Reading the interface of a minibinder against molybdopterin-guanine dinucleotide biosynthesis protein B

The target is molybdopterin-guanine dinucleotide biosynthesis protein B from Mariprofundales: MSVPILSIVGYSNAGKTTLMEKLVEKLTAQGLSIATIKHSHHQPELDTPGKDSWRHKNAGAEASFLVGPEQMMMVADIQHELNPRLLAEQYCIDFDLVLVEGYASLPGEKIEVLRAARSDSLRCDPTELLAVVTDLVDLQVEVKQIGLDDIESVAGFVLNWMHKRDSQ

The starting binder is an 86-residue miniprotein: MYELDIFGRYPWQAHAAVFRALLRLFRGRREEVTVDVEYPSDDDDADAVSSVSATARREGDRIVVDVTVTSASGRRRYLTLSGEER

This is the structural model for those sequences.
């Protein structure tokens, strides 16, 4: 069975990161191992300046791995356009679940976060969504809706979705 | 703490296999782990990666990862990473 991959999508500042954090916290507390993938439009500093791994990478290492007693970090050159589902399948297969923040335009299973203060309409076509997590009271769509602050129901929905995939 | 580096141009599949092997080695508290991955190819690119094998193991105070990258033509490239505990 392939690893379950679920995208959390929505407009900028709709609350994707907040939902991601709450969902990871809730699900890991239940014993799941979770990996996350996020797209960044900026080229952020991915390692600490001055560290040996950072210096090796800047000296021409194609990939550097720093492995501690409880954590590991990798920094690597990217030679192909990023595909989060490929990354999940190739790097994260040993996790119970992969959560992807963003990539609304790519195919795959998605939950959209919709915050009334940001927008009154969905970014994605409702037929593309497993559910909508929202504080809107009058959203007229035929997809499952869960309250923006109801992390228990969101986590339960995700767990049920994962179990349905495993029983197939 | 260990630091291991890949120098030279290797395909991302090699990076992924190393990452998975290291992750399995440390999460499972194992002495040796092998990751074998096959990649389907739909084109005539003889240089496309067809498979990768990565074996991560402990050797005293060192971690060693041996990698074999096999292309669609059957050509093999070999890579070894190692790092000592610090």
């Amino acid at each position: 069975m392939s690893v379950p991959i679920l995208s959390i999508v929505g407009y900028s500042n709709a609350g994707k990161t907040t939902l991601m954090e709450k969902l990871v916290e809730k699900l890991t507390a239940q014993g799941l191992s979770i990996a996350t993938i996020k797209h960044s439009h900026h080229q952020p500093e991915l390692d600490t300046p001055g560290k040996d791994s950072w210096r090796h990478k800047n000296a021409g290492a194609e990939a550097s791995f720093l492995v501690g007693p409880e954590q590991m970090m990798m920094v690597a050159d990217i030679q192909h356009e990023l595909n989060p589902r490929l990354l999940a399948e190739q790097y994260c297969i040993d996790f119970d679940l992969v959560l992807v923040e963003g990539y609304a335009s790519l195919p795959g299973e998605k939950i959209e976060v919709l915050r009334a203060a940001r927008s009154d309409s969905l970014r994605c076509d409702p037929t593309e969504l497993l559910a909508v997590v929202t504080d809107l009271v009058d959203l007229q769509v035929e997809v499952k809706q869960i309250g923006l602050d109801d992390i228990e129901s969101v986590a339960g929905f995700v767990l049920n979705w994962m179990h349905k995939r495993d029983s197939q | 703490m260990y630091e291991l580096d890949i120098f030279g141009r290797y395909p991302w599949q090699a990076h992924a296999a190393v990452f998975r092997a290291l992750l399995r080695l440390f999460r499972g508290r194992r002495e040796e782990v092998t990751v074998d991955v096959e990649y389907p190819s739909d084109d005539d690119d003889a240089d496309a990666v067809s498979s990768v094998s990565a074996t991560a193991r402990r050797e005293g105070d060192r971690i060693v990862v041996d990698v074999t990258v096999t292309s669609a033509s059957g050509r093999r490239r070999y890579l070894t990473l190692s790092g000592e505990e610090r």

The binder's first strand pairs with the target strand running from Glu62 to Val67, beside target His56. Its first helix covers target Phe65, Met72 and Met74 and reaches the stretch from Gln90 to Phe95. All structures and binding effects here are computed, not measured, and may be mistaken. Every mutation is in the binder and is made on the working design, the best so far.

Design 1 makes p.Leu23Ala in the helix, where the leucine rests against target Met72 and Phe95. How does it compare with the start?

Result: It is a far poorer predicted binder, with no reliable placement on the target. Alanine probably cannot reach across this hydrophobic patch as leucine does.

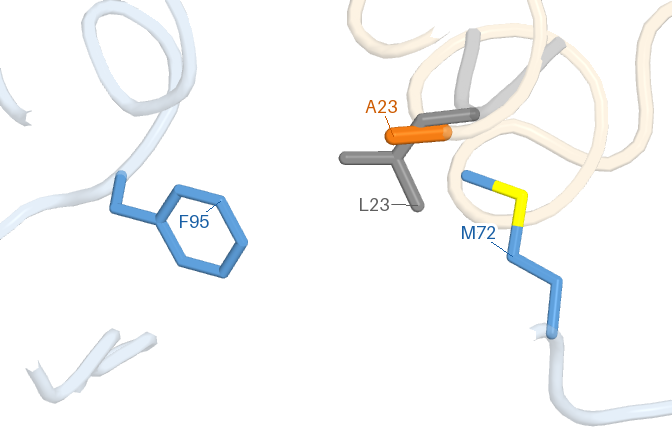
Close-up of p.Leu23Ala near target Met72 and Phe95, with the old side chain gray, the new one orange and target residues blue. In every panel, a dashed line is a polar contact in that particular model; the text counts only contacts that most of the models share.

Design 2 combines p.Gly8Lys and p.His15Phe. The loop glycine grazes target Glu62, while the helix histidine lies against target Glu62, Ala63 and Ala76. What does the pair do?

Result: The calculation strongly disfavors it and finds no convincing complex. Losing glycine's flexibility could strain the loop, or phenylalanine could suit the partly polar site badly; the effects cannot be separated.

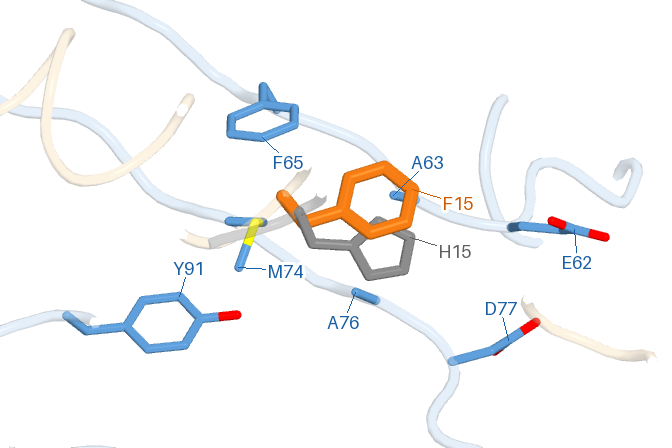
The p.His15Phe site, with target residues including Glu62, Ala63, Met74 and Ala76.

Design 3 makes p.Trp12Gln in the helix, replacing a ring that leans on target Leu86 and Gln90. Which side chain does the prediction prefer?

Result: Glutamine comes out ahead, and this becomes the working design. Gln12 touches target Leu82 and Tyr91 and hydrogen-bonds to the tyrosine. Binder His15 gains target Met74, while binder Tyr39 loses its hydrogen bond and packing with target Gln90, and binder Met1 leaves target Gly68. A slimmer, flexible side chain may let the helix settle more comfortably.

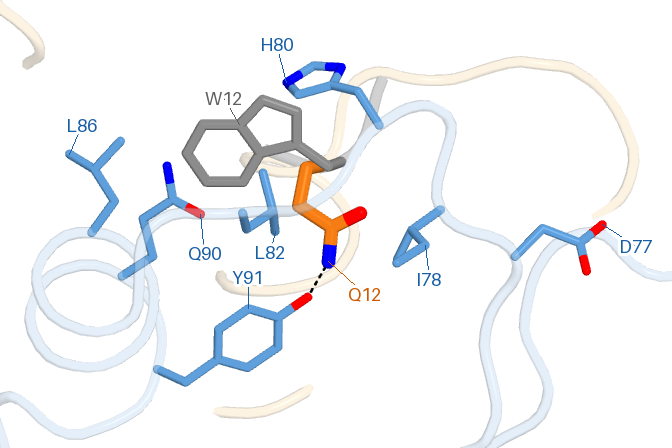
The p.Trp12Gln site, with target residues including Leu82, Leu86, Gln90 and Tyr91.

Design 4 pairs p.Gln12Met with p.Phe26Leu. Gln12 contacts target Leu82 and Tyr91, and Phe26, farther along the helix, sits on target Val67. Does the prediction move?

Result: It stays about level, and the working design stands. Met12 lacks the hydrogen bond but touches target Leu82, Leu86, Gln90 and Tyr91, and Leu26 still meets Val67. Binder Arg9 and Tyr39 pick up hydrogen bonds to target Glu62 and Gln90, respectively. Glutamine's hydrogen bond thus seems replaceable, though the mutations could offset each other.

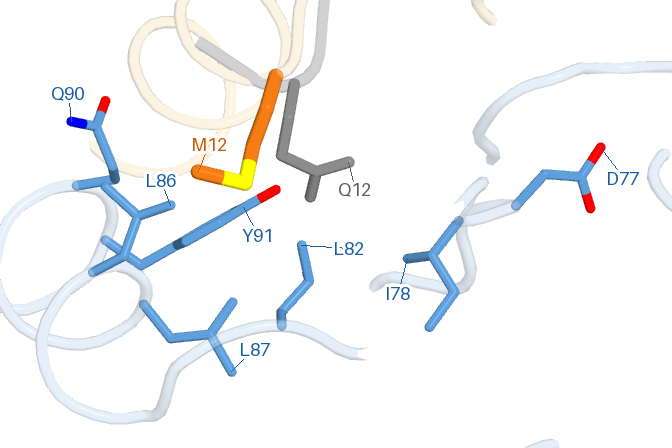
The p.Gln12Met site, with target residues including Leu82, Leu86, Gln90 and Tyr91.

Design 5 carries p.Tyr2Ile and p.Arg24Ile. Tyr2, in the first strand, pairs through its backbone with target Val67, and Arg24, in the helix, forms a salt bridge with target Asp94. How do the isoleucines fare?

Result: The design falls behind in the prediction. Ile2 keeps the backbone bond, but Ile24 only brushes Asp94, and binder His15 loses target Met74. The missing salt bridge is a plausible cost, although position 2 may contribute.

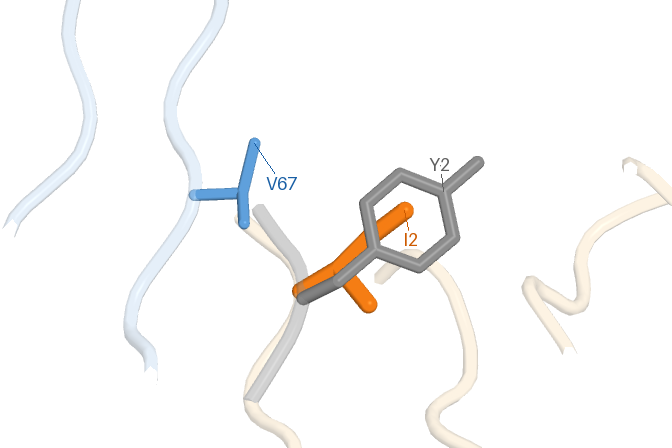
The p.Tyr2Ile site beside target Val67.

Design 6 joins p.Leu4Lys to p.Ala16Leu. Leu4 makes a backbone hydrogen bond with target Phe65, and Ala16 in the helix faces target Gln90 and Tyr91. What follows?

Result: This is a much poorer predicted binder, and no dependable arrangement emerges. Lysine may bring a charge into the hydrophobic surroundings of the paired strands, and leucine may crowd the helix contact. Either could be responsible.

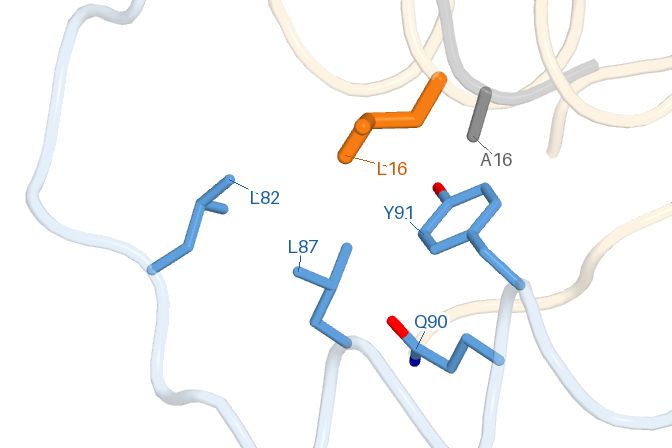
The p.Ala16Leu site, with target Leu82, Leu87, Gln90 and Tyr91.

Design 7 makes p.Tyr2His alone, at the strand position whose backbone bonds to target Val67. How does one ring compare with the other?

Result: Histidine is disfavored by the calculation. The backbone bond survives, and binder His15 again loses target Met74. The local contacts do not explain the drop, but both replacements of Tyr2 are consistent with its side chain mattering, perhaps to the binder's own fold.

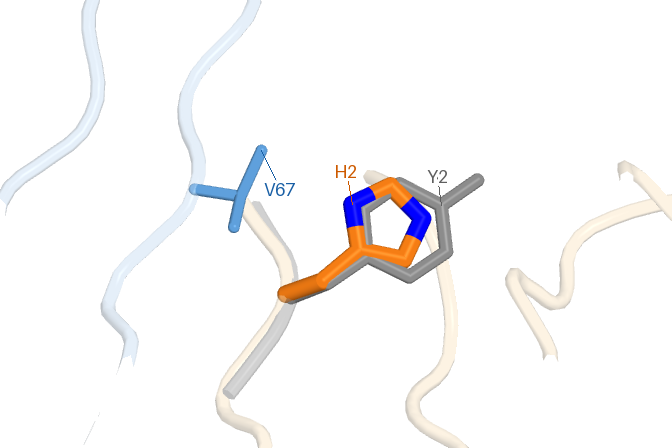
The p.Tyr2His site beside target Val67.

Design 8 combines p.Leu4Asn and p.Gln12Phe. Leu4 pairs with the backbone of target Phe65, while Gln12 touches target Leu82 and hydrogen-bonds to target Tyr91. Where does this one land?

Result: It comes out far behind in the prediction, without a credible bound structure. Asparagine is polar and a weak strand former, and phenylalanine restores a rigid ring where tryptophan did less well than glutamine. Both are reasonable suspects, and neither is isolated.

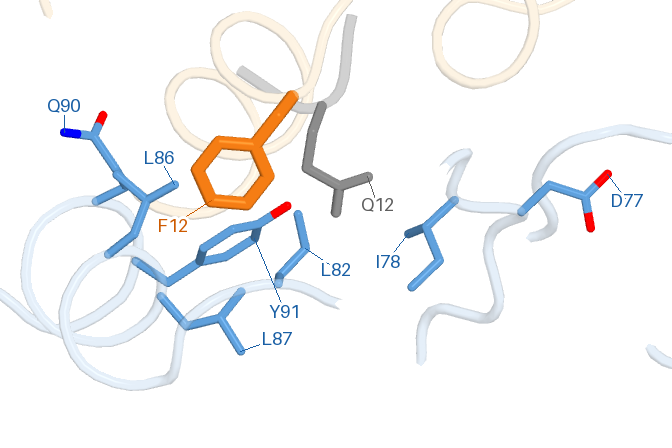
The p.Gln12Phe site, with target residues including Leu82, Leu86, Gln90 and Tyr91.

Design 9 brings together p.Gly8Arg and p.Ala16Pro. Gly8 lies just within reach of target Glu62, and Ala16 nestles against target Gln90 and Tyr91. What is the effect?

Result: The pair gives a poorer predicted binder. Arg8 only skims target Gly60 and Glu62, forming no salt bridge, and Pro16 keeps alanine's partners. Binder Gln12 trades target Leu82 for a hydrogen bond to the backbone of target Asp77. Proline may distort the helix, or the loop may need its glycine.

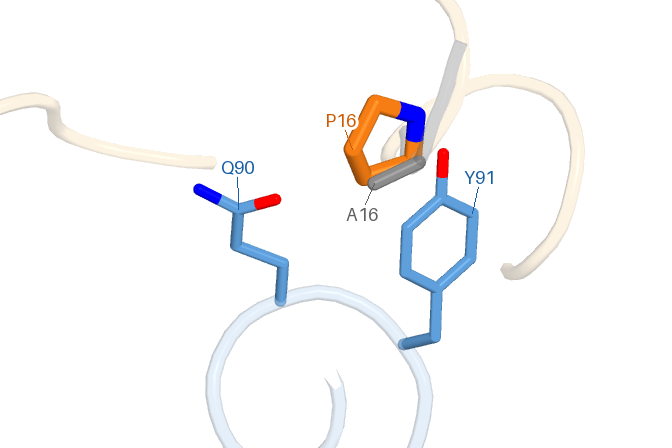
The p.Ala16Pro site, with target Gln90 and Tyr91.

Design 10 makes p.Met1Trp at the binder's tip, where methionine lies on target Leu66. What does a larger side chain do here?

Result: The calculation disfavors it heavily and cannot place the binder with confidence. No contacts are available to explain this, though a bulky ring might obstruct the end of the strand pairing.

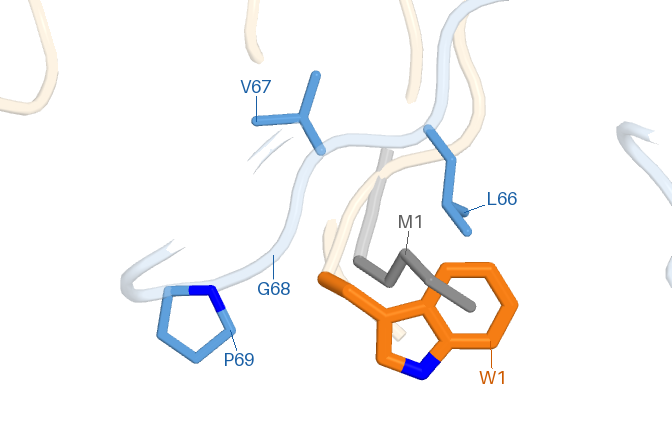
The p.Met1Trp site, with target Leu66, Val67, Gly68 and Pro69.

Design 11 makes p.Phe7Tyr in the loop after the first strand, where the ring covers target Gly60 and Ala61. How does an added hydroxyl affect things?

Result: Predicted binding is essentially unchanged, so Phe7 stays. Tyrosine touches the same residues and adds no hydrogen bond to the target, suggesting that the shared ring does the work.

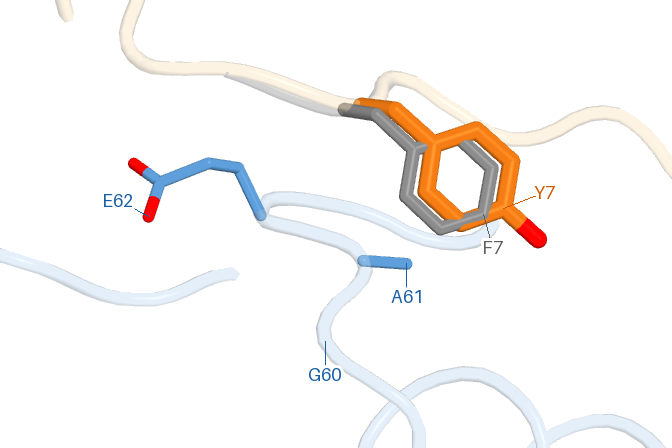
The p.Phe7Tyr site, with target Gly60, Ala61 and Glu62.

Design 12 makes p.Glu3Asp in the first strand. The glutamate packs against and hydrogen-bonds to target Ser53 (through its backbone) and His56, but sits near the like charge of target Asp52. What happens when it is shortened?

Result: The prediction is a near tie, and Glu3 is kept. Asp3 retains only the packing with His56, and binder Gln12 loses target Leu82. Relief from charge repulsion may balance the lost hydrogen bonds, or both may matter little.

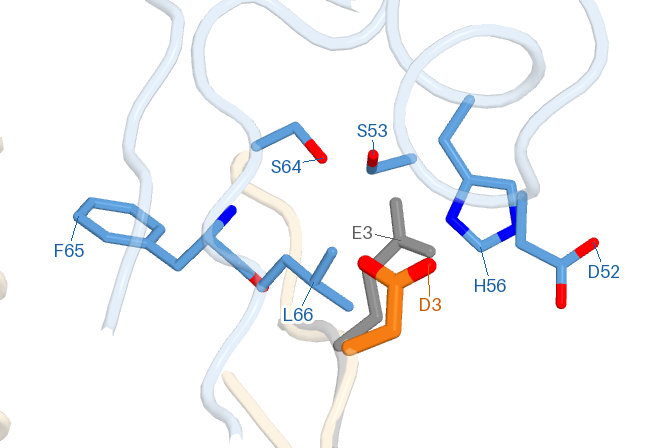
The p.Glu3Asp site, with target residues including Asp52, Ser53 and His56.

Design 13 couples p.Ile6Phe with p.Leu22Ala. Ile6 pairs with the backbone of target Glu62 and Ala63 and packs against Ala63 and Phe65. Leu22, from the helix, meets target Phe65 and Met72. How does this redistribution of bulk fare?

Result: It trails far behind in the prediction. Phe6 keeps isoleucine's contacts, but Ala22 reaches only Met72. Target Phe65 also loses binder Leu81 and gains binder Phe19. The hydrophobic cluster around Phe65 probably fits less well, whether through the larger residue, the smaller one or both.

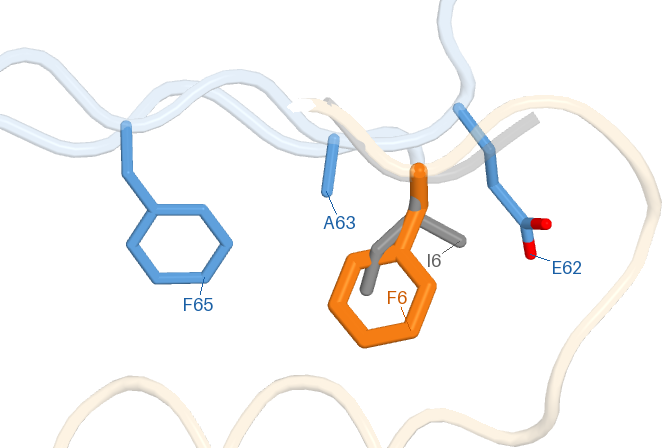
The p.Ile6Phe site, with target Glu62, Ala63 and Phe65.

Design 14 makes p.Ala16Tyr alone, where the alanine's methyl group meets target Gln90 and Tyr91. How does an aromatic ring compare?

Result: Tyrosine makes a much poorer predicted binder. It touches the same residues, and binder Tyr39 gains target Gln90, but binder His15 loses target Met74 and binder Arg20 loses target Tyr91. The ring probably props the helix away from the surface. A tight spot suited to a small helix former would also fit the designs carrying leucine and proline here.

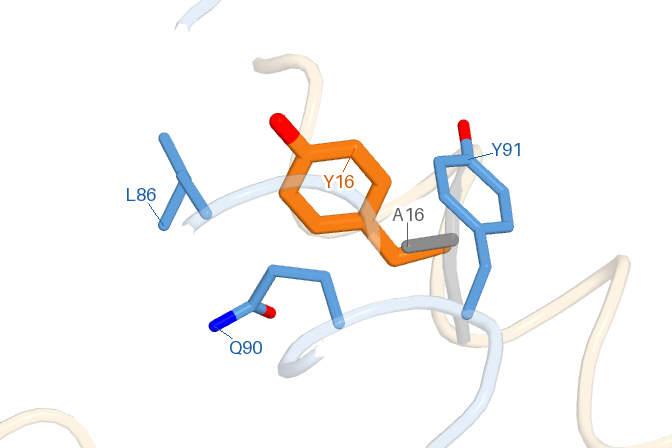
The p.Ala16Tyr site, with target Leu86, Gln90 and Tyr91.

Design 15 pairs p.Asp5Ser with p.Tyr39Glu. Asp5, in the first strand, hydrogen-bonds to target His56 and Ser64 and packs against His56 and Ala61. Tyr39, in the second strand, has only glancing contact with target Gln90. What is the outcome?

Result: The calculation favors it, and it becomes the working design. Ser5 keeps the hydrogen bonds and packs against His56 and Ser64, while Glu39 makes no lasting target contact. Binder Phe7 shifts from target Gly60 to His56, binder Met1 leaves target Leu66, and binder Glu3 no longer crowds target Asp52. A small, neutral hydrogen-bonding residue may let the strand seat better, but neither mutation can be credited alone.

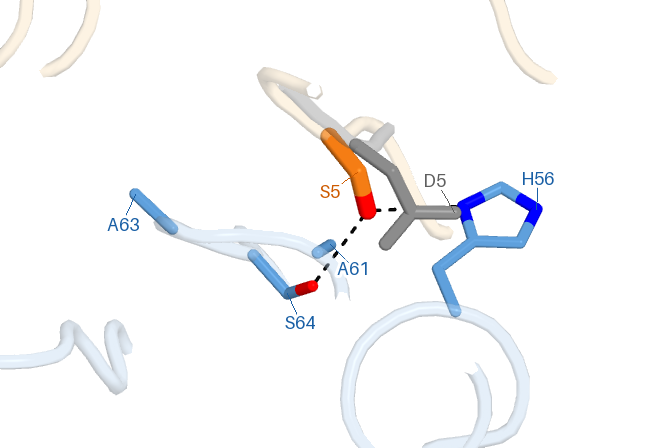
The p.Asp5Ser site, with target His56, Ala61, Ala63 and Ser64.

Design 15 is the best overall, carrying p.Asp5Ser, p.Trp12Gln and p.Tyr39Glu. It is a far better predicted binder than the start, with a confidently modelled interface.

Its sequence is: MYELSIFGRYPQQAHAAVFRALLRLFRGRREEVTVDVEEPSDDDDADAVSSVSATARREGDRIVVDVTVTSASGRRRYLTLSGEER

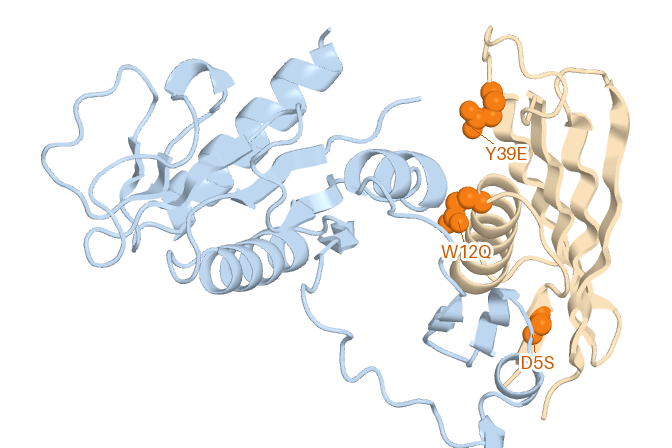
The whole final complex, with the target pale blue, the binder pale orange and side chains that differ from the start as orange spheres.

The predictions favor a binder that pairs a strand with target Glu62 to Val67 through the backbones of positions 2, 4 and 6, best served so far by tyrosine, leucine and isoleucine. Between them, positions 3 and 5 present polar groups to target His56, with serine at 5 also bonding to target Ser64. Position 7 accepts phenylalanine or tyrosine.

On the helix, the predictions favor hydrophobic cover for target Phe65, Met72, Met74 and Phe95. Val18, Phe19, Leu22 and Leu23 supply it, with the clearest evidence for Leu23. Near target Tyr91, they favor a slim, flexible side chain at 12, such as glutamine, and alanine at 16. Arg24 offers target Asp94 a complementary charge, and position 39 needs no target contact.

The calculation argues against large rings at 1, 12 and 16, shrinking Leu23 and replacing Tyr2. Less certainly, since they appear only in paired mutations, it also disfavors polar residues at 4, long basic residues at 8, phenylalanine at 6 or 15, proline at 16, alanine at 22 and giving up the salt bridge at 24.